Designing a minibinder for a MULE transposase domain

The surface this binder covers is a patchwork of helices, strands and loops, where arginines and lysines mingle with exposed aromatic and aliphatic side chains. It belongs to a MULE transposase domain-containing protein from Bifidobacteriaceae.

Target sequence: MALPNVPARSLPIARATLTRHIAWCWNVPVPRPPVTGVVESQILMDGIYLPYGWCLLIAMNTKHVLAWQWCTRESTASYTALLHQLVKPDCVCLDGGIGAHTTLKNVWPEVKVQRCLVHVARNVRTYLTSHPHSDAGRSLLGLSKKLLKVETINQAIQWEELLNQWYQTYGHLIHERTRNPCYPYESPAWWYTHNRLRKAYRLLERLTKKQNLFTYLDPELAKHGELLRSTNRLEGGPNKTIRRLLLVHTGLSEPHMRCAVEWILQSMSEKTYYYH

The starting design is a helical minibinder of 93 residues: SLEDEVEDFLDELDEHIISSSGRDDESLYLLILESFAEFLSSLFEKHNMSDEEAEELLELISRFVSSNFNEEFSEFFRQFSGIFYFVYRRVRR

Predicted structure:
Amino acid sequence: MALPNVPARSLPIARATLTRHIAWCWNVPVPRPPVTGVVESQILMDGIYLPYGWCLLIAMNTKHVLAWQWCTRESTASYTALLHQLVKPDCVCLDGGIGAHTTLKNVWPEVKVQRCLVHVARNVRTYLTSHPHSDAGRSLLGLSKKLLKVETINQAIQWEELLNQWYQTYGHLIHERTRNPCYPYESPAWWYTHNRLRKAYRLLERLTKKQNLFTYLDPELAKHGELLRSTNRLEGGPNKTIRRLLLVHTGLSEPHMRCAVEWILQSMSEKTYYYH
Amino acid sequence: SLEDEVEDFLDELDEHIISSSGRDDESLYLLILESFAEFLSSLFEKHNMSDEEAEELLELISRFVSSNFNEEFSEFFRQFSGIFYFVYRRVRR
């Protein structure tokens, strides 16, 4: 019984006592969620890095964990192994991990993709900083924050038009080049003068072109269930619970750590009457 | 176009790298190498390239990397692409 941390009022157990409660779990195989054949309207996917050099890929619908895959990194091979445990959904929500997107192209080429808008906005801020000094930077950062507030199809259309207007006004900056005065004694011959601004704009433009930003507004996709614009439910659900367990139980051995984590994921999975 | 495909891949890779901040380890390095290898293999196959065309593509990519990324990454790519192409040729004979 390797349960996640429970609310404080229900579990004032000393750390040593909790360790004893989960000790029997080390010798019990963790049941995997059954493959039900259900076509999910949306699957959320994310990876979490854990002790001993492990990475864990987790897939869930809007309520329950569906599958997980242990790996050393978020590679194409790792995500392929995860996807092979799942029925192709209508939509997938995830961050910009390159191994995951390569896998989606190879395994589920027709699946609709929703980029986690929280991660998109964060990545734009990383390129531009929190307080850009230029009008172009401040305007583009503001547009990334507005992205998080898009609730209707009309607002999505307006957002895309604002991105186009940004390019009409400031696009010349992202094409500007600075000559390397030390060339040919040092490479390269030139670099983009505003490279971070260029990368931030190209991120948003690429996702717009791929239609990865607003799938949660598509009424055809939404008719079969709730559609989310971020992976927050995965991050605040299984990921948070796993991190809390490991914070409380510092010093678990590698086998005990993996077992405890898998019991957490099993506890968040859909149960059936015909237990496997 | 090839140039568009290359630039898009490099931007996607850069986004992955910046979102992995605070995790500057061997695992990220290996992922980068694997991603390049997979991308290059898919391009060679998608476009049914001769050895000469593949060498020209690697030179094009090297110029993009030099113009878009810092010196350290540019040198890493030049070393990686040479090794990868040598191995690719021997496997694909």

All structures and binding effects here come from computation rather than measurement.

The binder's first helix lays the acidic residues E7, D8, D11, E12 and E15 along a basic stretch of the target running from R198 to K210, while the binder's F9, L13 and H16 gather around target I98. On the second helix, E34 pairs with target R73, and the third helix rests on target P188, W190 and Y192. Each mutant is built from the best design so far, the current lead, and compared with it. Residues belong to the binder unless marked as the target's.

The first mutant, E15D with S27N, is predicted to bind about as tightly as the starting design. The shorter aspartate keeps the salt bridges to target R115 and R206 and the hydrogen bond to target N123, while N27 on the second helix settles against target R73. The binder shifts, trading some contacts for others, and neither mutation is kept.

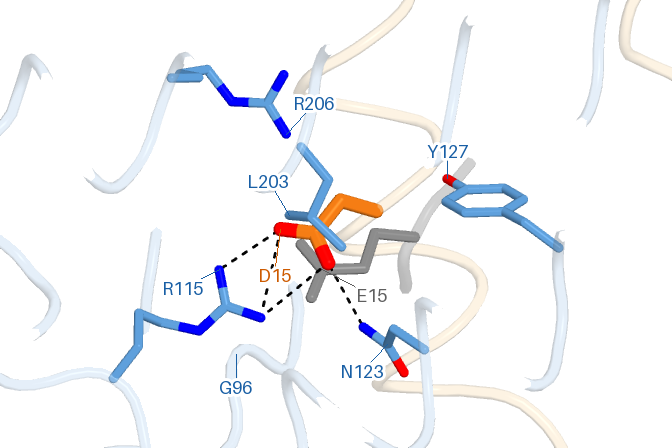
E15D near target R115, N123 and R206, with the old side chain in gray, the new one in orange and target residues in blue. The close-ups each come from a single predicted structure, whose polar contacts are dashed; the discussion ignores those that don't recur across predictions.

For L13M with E15S, predicted binding is far lower. Methionine touches target I98 just as leucine does, but serine loses both salt bridges and the hydrogen bond at position 15. It hardly reaches target N123 or L203, so it is probably too small for the site.

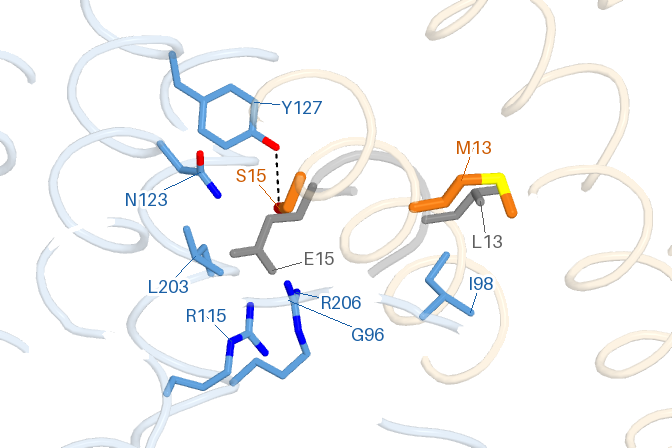
E15S and L13M with target I98, R115, N123, L203 and R206.

Our model estimates that L13W with E34H greatly diminishes binding. Tryptophan still meets target I98, but F9 and S35 lose their hold on that residue, perhaps crowded out by the large ring. Histidine, usually uncharged, gives up the salt bridge to target R73. Either change could be responsible.

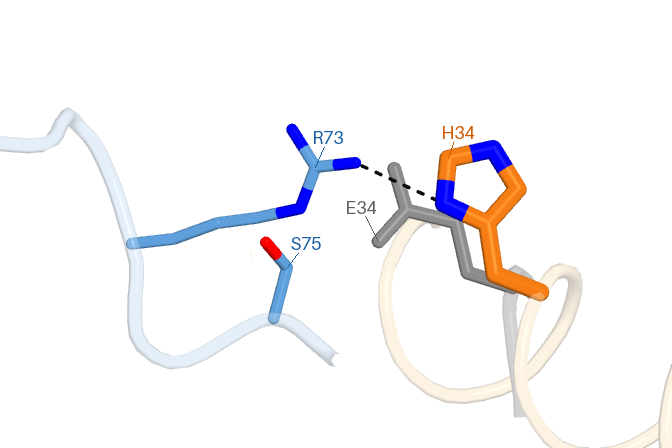
E34H beside target R73 and S75.

When E15D and I17V are modeled together, the complex is strongly destabilized. D15 again keeps its salt bridges, and position 17 goes from no lasting contact to grazing target I98. Elsewhere, E12 loses its bridge to target R206, and F9 and L30 lose their packing. The contacts at the mutated positions do little to explain so large a drop.

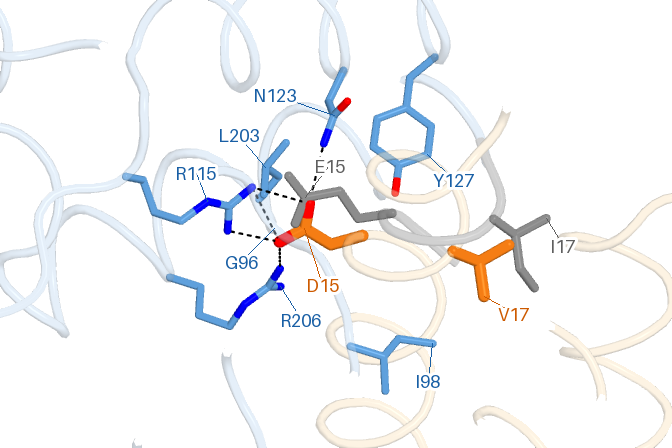
E15D and I17V with target I98, R115, N123 and R206.

The predicted grip of the E12N, I18M mutant is looser than the current lead's. Methionine covers the same target residues as isoleucine: N123, T126 and Y127. Asparagine reaches target I98 but replaces salt bridges to target R206 and K210 with a hydrogen bond to the arginine. Losing a negative charge beside this basic stretch is the likelier cost.

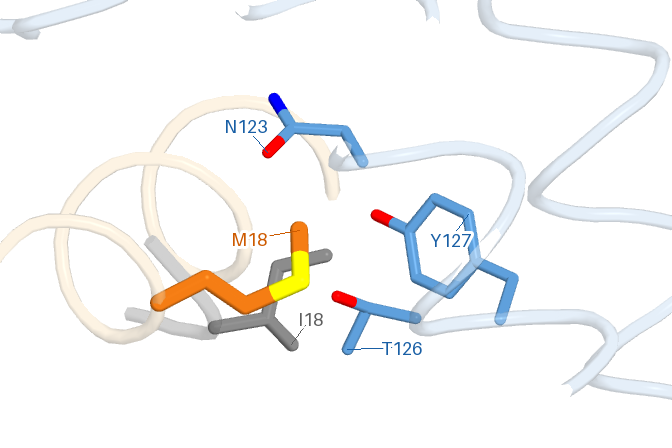
I18M against target N123, T126 and Y127.

The mutant combining D8S, E15K and L30Q is expected to bind far less tightly than the current lead. It cannot be placed reliably on the target, so its new contacts are unknown. The mutations remove an acid that pairs with target R202 and a leucine that leans on target R73, and the lysine would plausibly be repelled by target R115 and R206.

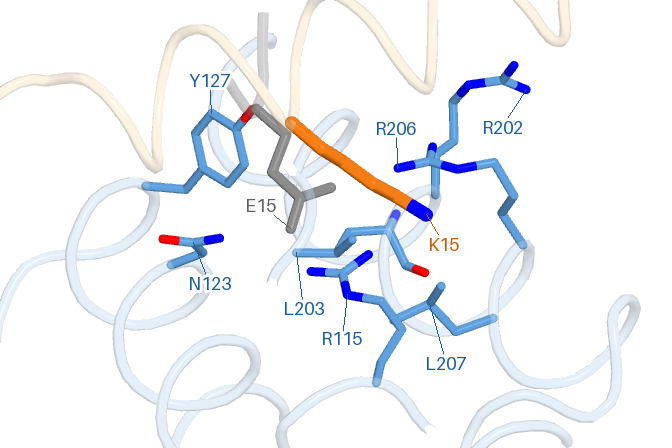
E15K laid onto the current lead's pose, near target R115, N123, L203 and R206.

For H16Q, R63H and S67V together, computed binding is higher. Glutamine preserves the histidine's hydrogen bond to the backbone of target I98. On the third helix, H63 lies against target P188 and W190, where arginine has no lasting contact, and V67 meets target P188 and W191 in place of serine's contact with target W190. Better coverage of these nonpolar rings may explain the gain, though no mutation is tested alone. All three carry forward into the new lead.

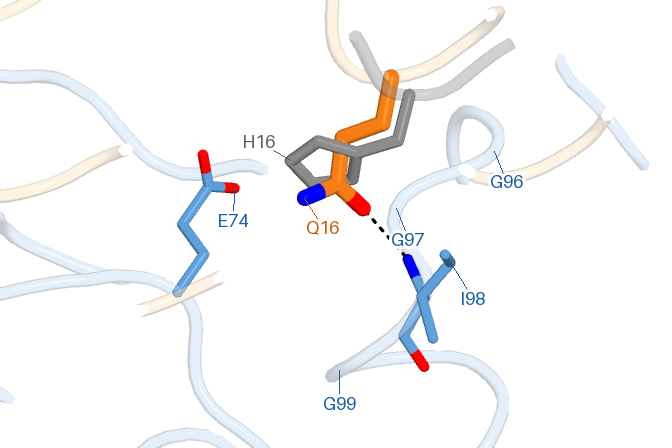
H16Q beside target G96, G97, I98 and G99.

Our model estimates that E15W with E34Q sharply weakens binding. Tryptophan spreads across target D95, G96, N123 and L203 but forfeits the glutamate's salt bridges, and nearby D14 and I18 lose some packing, which suggests it is too bulky. Neutral Q34 also loses the bridge to target R73 and only brushes it.

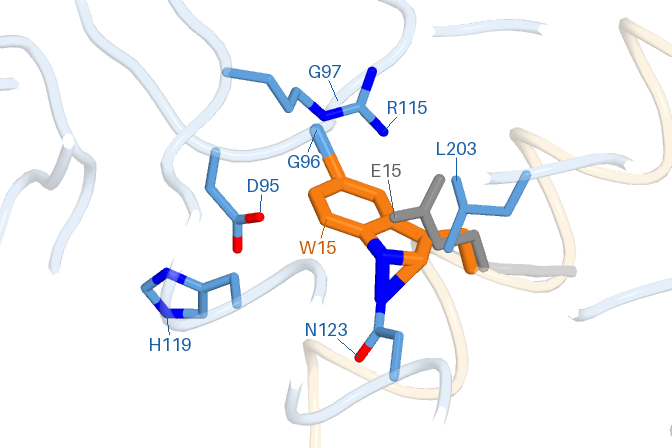
E15W among target D95, G96, R115, N123 and L203.

When E15T, H63L and V67Y are modeled, the complex is destabilized. Threonine touches target N123 and hydrogen bonds to target Y127, but lacks the salt bridges and the contact with target L203. L63 and Y67 both lose touch with the target's proline and tryptophans, so that patch seems to need a particular shape as well as nonpolar surface.

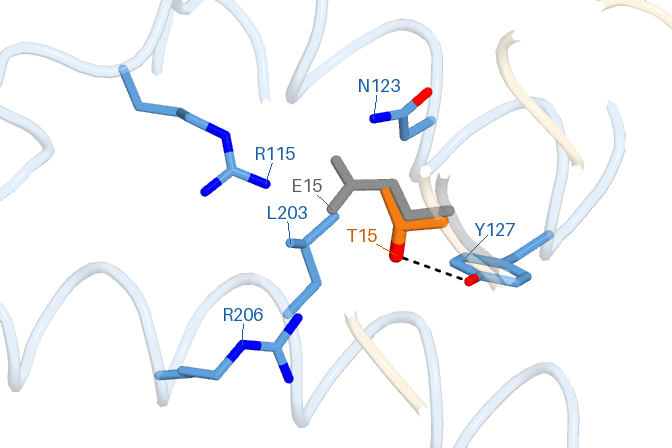
E15T with target R115, N123, Y127, L203 and R206.

The D14E, N68E mutant's modeled grip is looser than the current lead's. E14 keeps the salt bridge to target K199 but loses the hydrogen bond to target Y127. E68 turns a hydrogen bond with that same lysine into a salt bridge and reaches target N195. Meanwhile E12, E15 and I18 each lose some packing, so the added charge pair may not repay a poorer seating of the first helix.

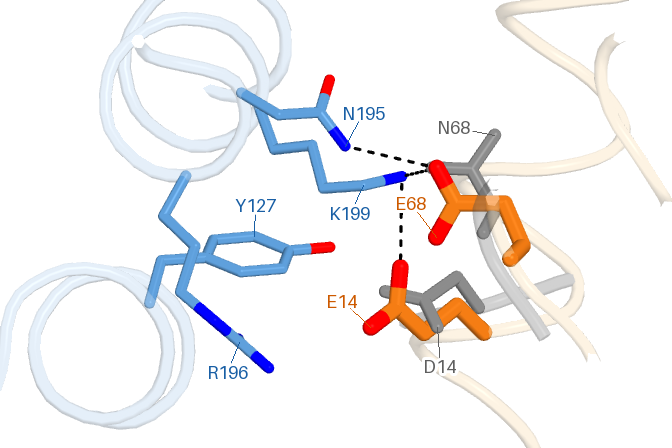
D14E and N68E around target Y127, N195 and K199.

The mutant carrying E34K and S66G is predicted to bind much less tightly than the current lead. Lysine puts a positive charge beside target R73, where glutamate forms a salt bridge, and L30 comes away from that arginine too. Glycine removes only a faint contact with target P188, making the charge reversal the more probable cause.

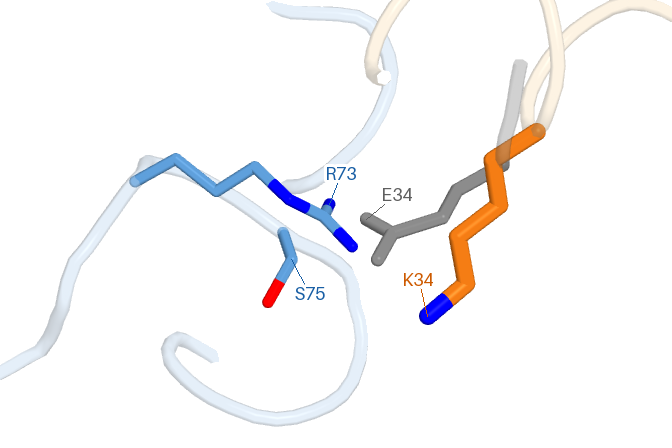
E34K next to target R73 and S75.

For E15L with R23M, predicted binding is higher. Leucine surrenders the bridges to target R115 and R206 and nestles against target N123, Y127 and L203. Both arginines still have acidic partners, as E12 pairs with them and D8 now reaches target R206. In the loop after the first helix, M23 gives up a hydrogen bond to target Y49 and a bridge to target E74, and lies against target Y49 and R73.

Burying a charge means stripping away its water, so well-fitting nonpolar side chains may be the better bargain at one or both sites. The two mutations are kept, and this mutant becomes the current lead.

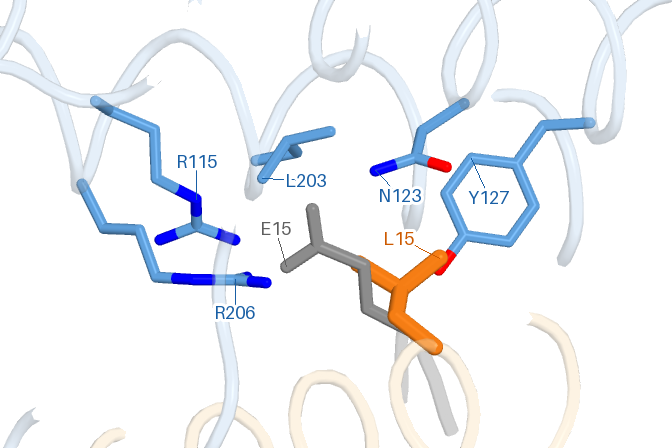
E15L among target R115, N123, Y127, L203 and R206.

Our model estimates that E12M with L15D greatly reduces binding. Aspartate restores the bridges to target R115 and R206 at the expense of leucine's packing. Position 12 loses its own bridges to those arginines as methionine turns to target I98, and D8 lets go of target R206.

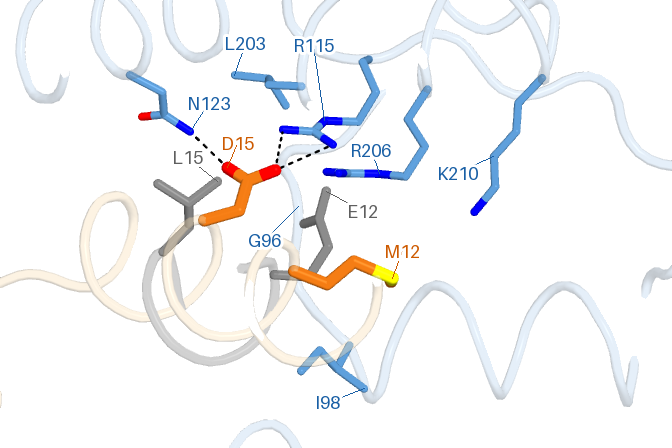
L15D and E12M with target I98, R115, N123, L203 and R206.

When L15D, I18V and S19G are modeled, the complex is far less stable. D15 makes its familiar salt bridges but lacks leucine's contact with target Y127. At two previously unengaged positions, V18 touches target N123 and G19 skims target D95 and G97. Returning a charge to position 15 may be costly, and glycine could also loosen the helix.

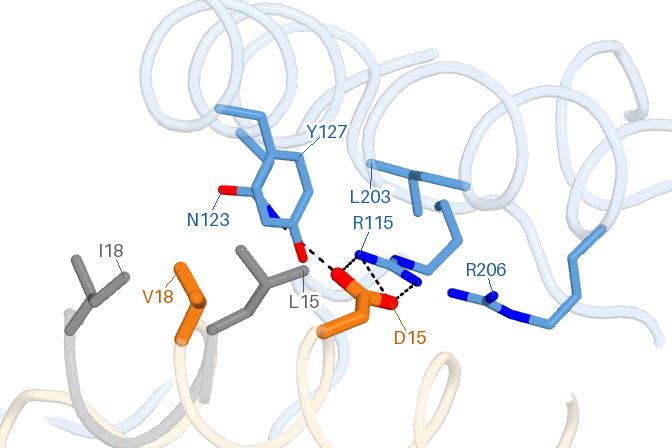
L15D and I18V with target R115, N123, Y127 and R206.

The predicted grip of the D8E, L15D, L43V mutant is much looser than the current lead's. E8 swaps bridges to target R202 and R206 for one to target K210, while position 43 makes no lasting target contact before or after. D15 again trades packing for salt bridges, and here sits close to the like charge of target D95. Every mutant carrying L15D fares poorly, which points to that mutation, although it never appears alone.

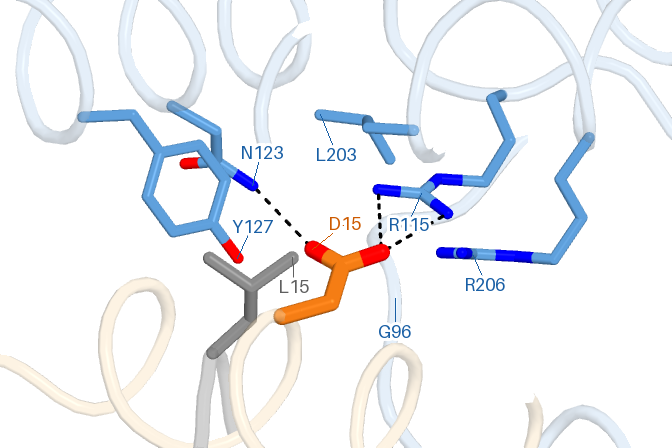
L15D near target R115, N123, Y127, L203 and R206.

The best design overall, by prediction, carries E15L, H16Q, R23M, R63H and S67V: SLEDEVEDFLDELDLQIISSSGMDDESLYLLILESFAEFLSSLFEKHNMSDEEAEELLELISHFVSVNFNEEFSEFFRQFSGIFYFVYRRVRR

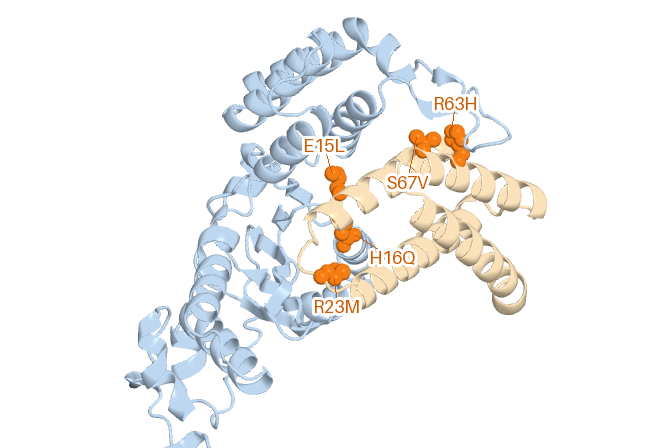
The final complex, with the target in pale blue, the binder in pale orange and the side chains that differ from the start as orange spheres.

The predictions favor a first helix that offers acids to the target's basic stretch, at binder positions 7, 8, 11, 12 and 14, with a medium-sized nonpolar leucine at 15 against target N123, Y127 and L203. Target I98 takes hydrophobic packing from F9 and L13, plus a hydrogen bond to its backbone from Q16. Around target R73, the favored arrangement is an acid at 34 accompanied by nonpolar M23 and L30. On the third helix, histidine at 63 and valine at 67 suit the target's proline and tryptophans.

Because the mutations come in groups, these individual preferences are inferences. With that caution, the predictions argue against removing the negative charge at 12 or 34, lengthening the acids at 8 or 14, putting leucine at 63 with tyrosine at 67, or giving position 15 a small polar, very bulky or positively charged side chain.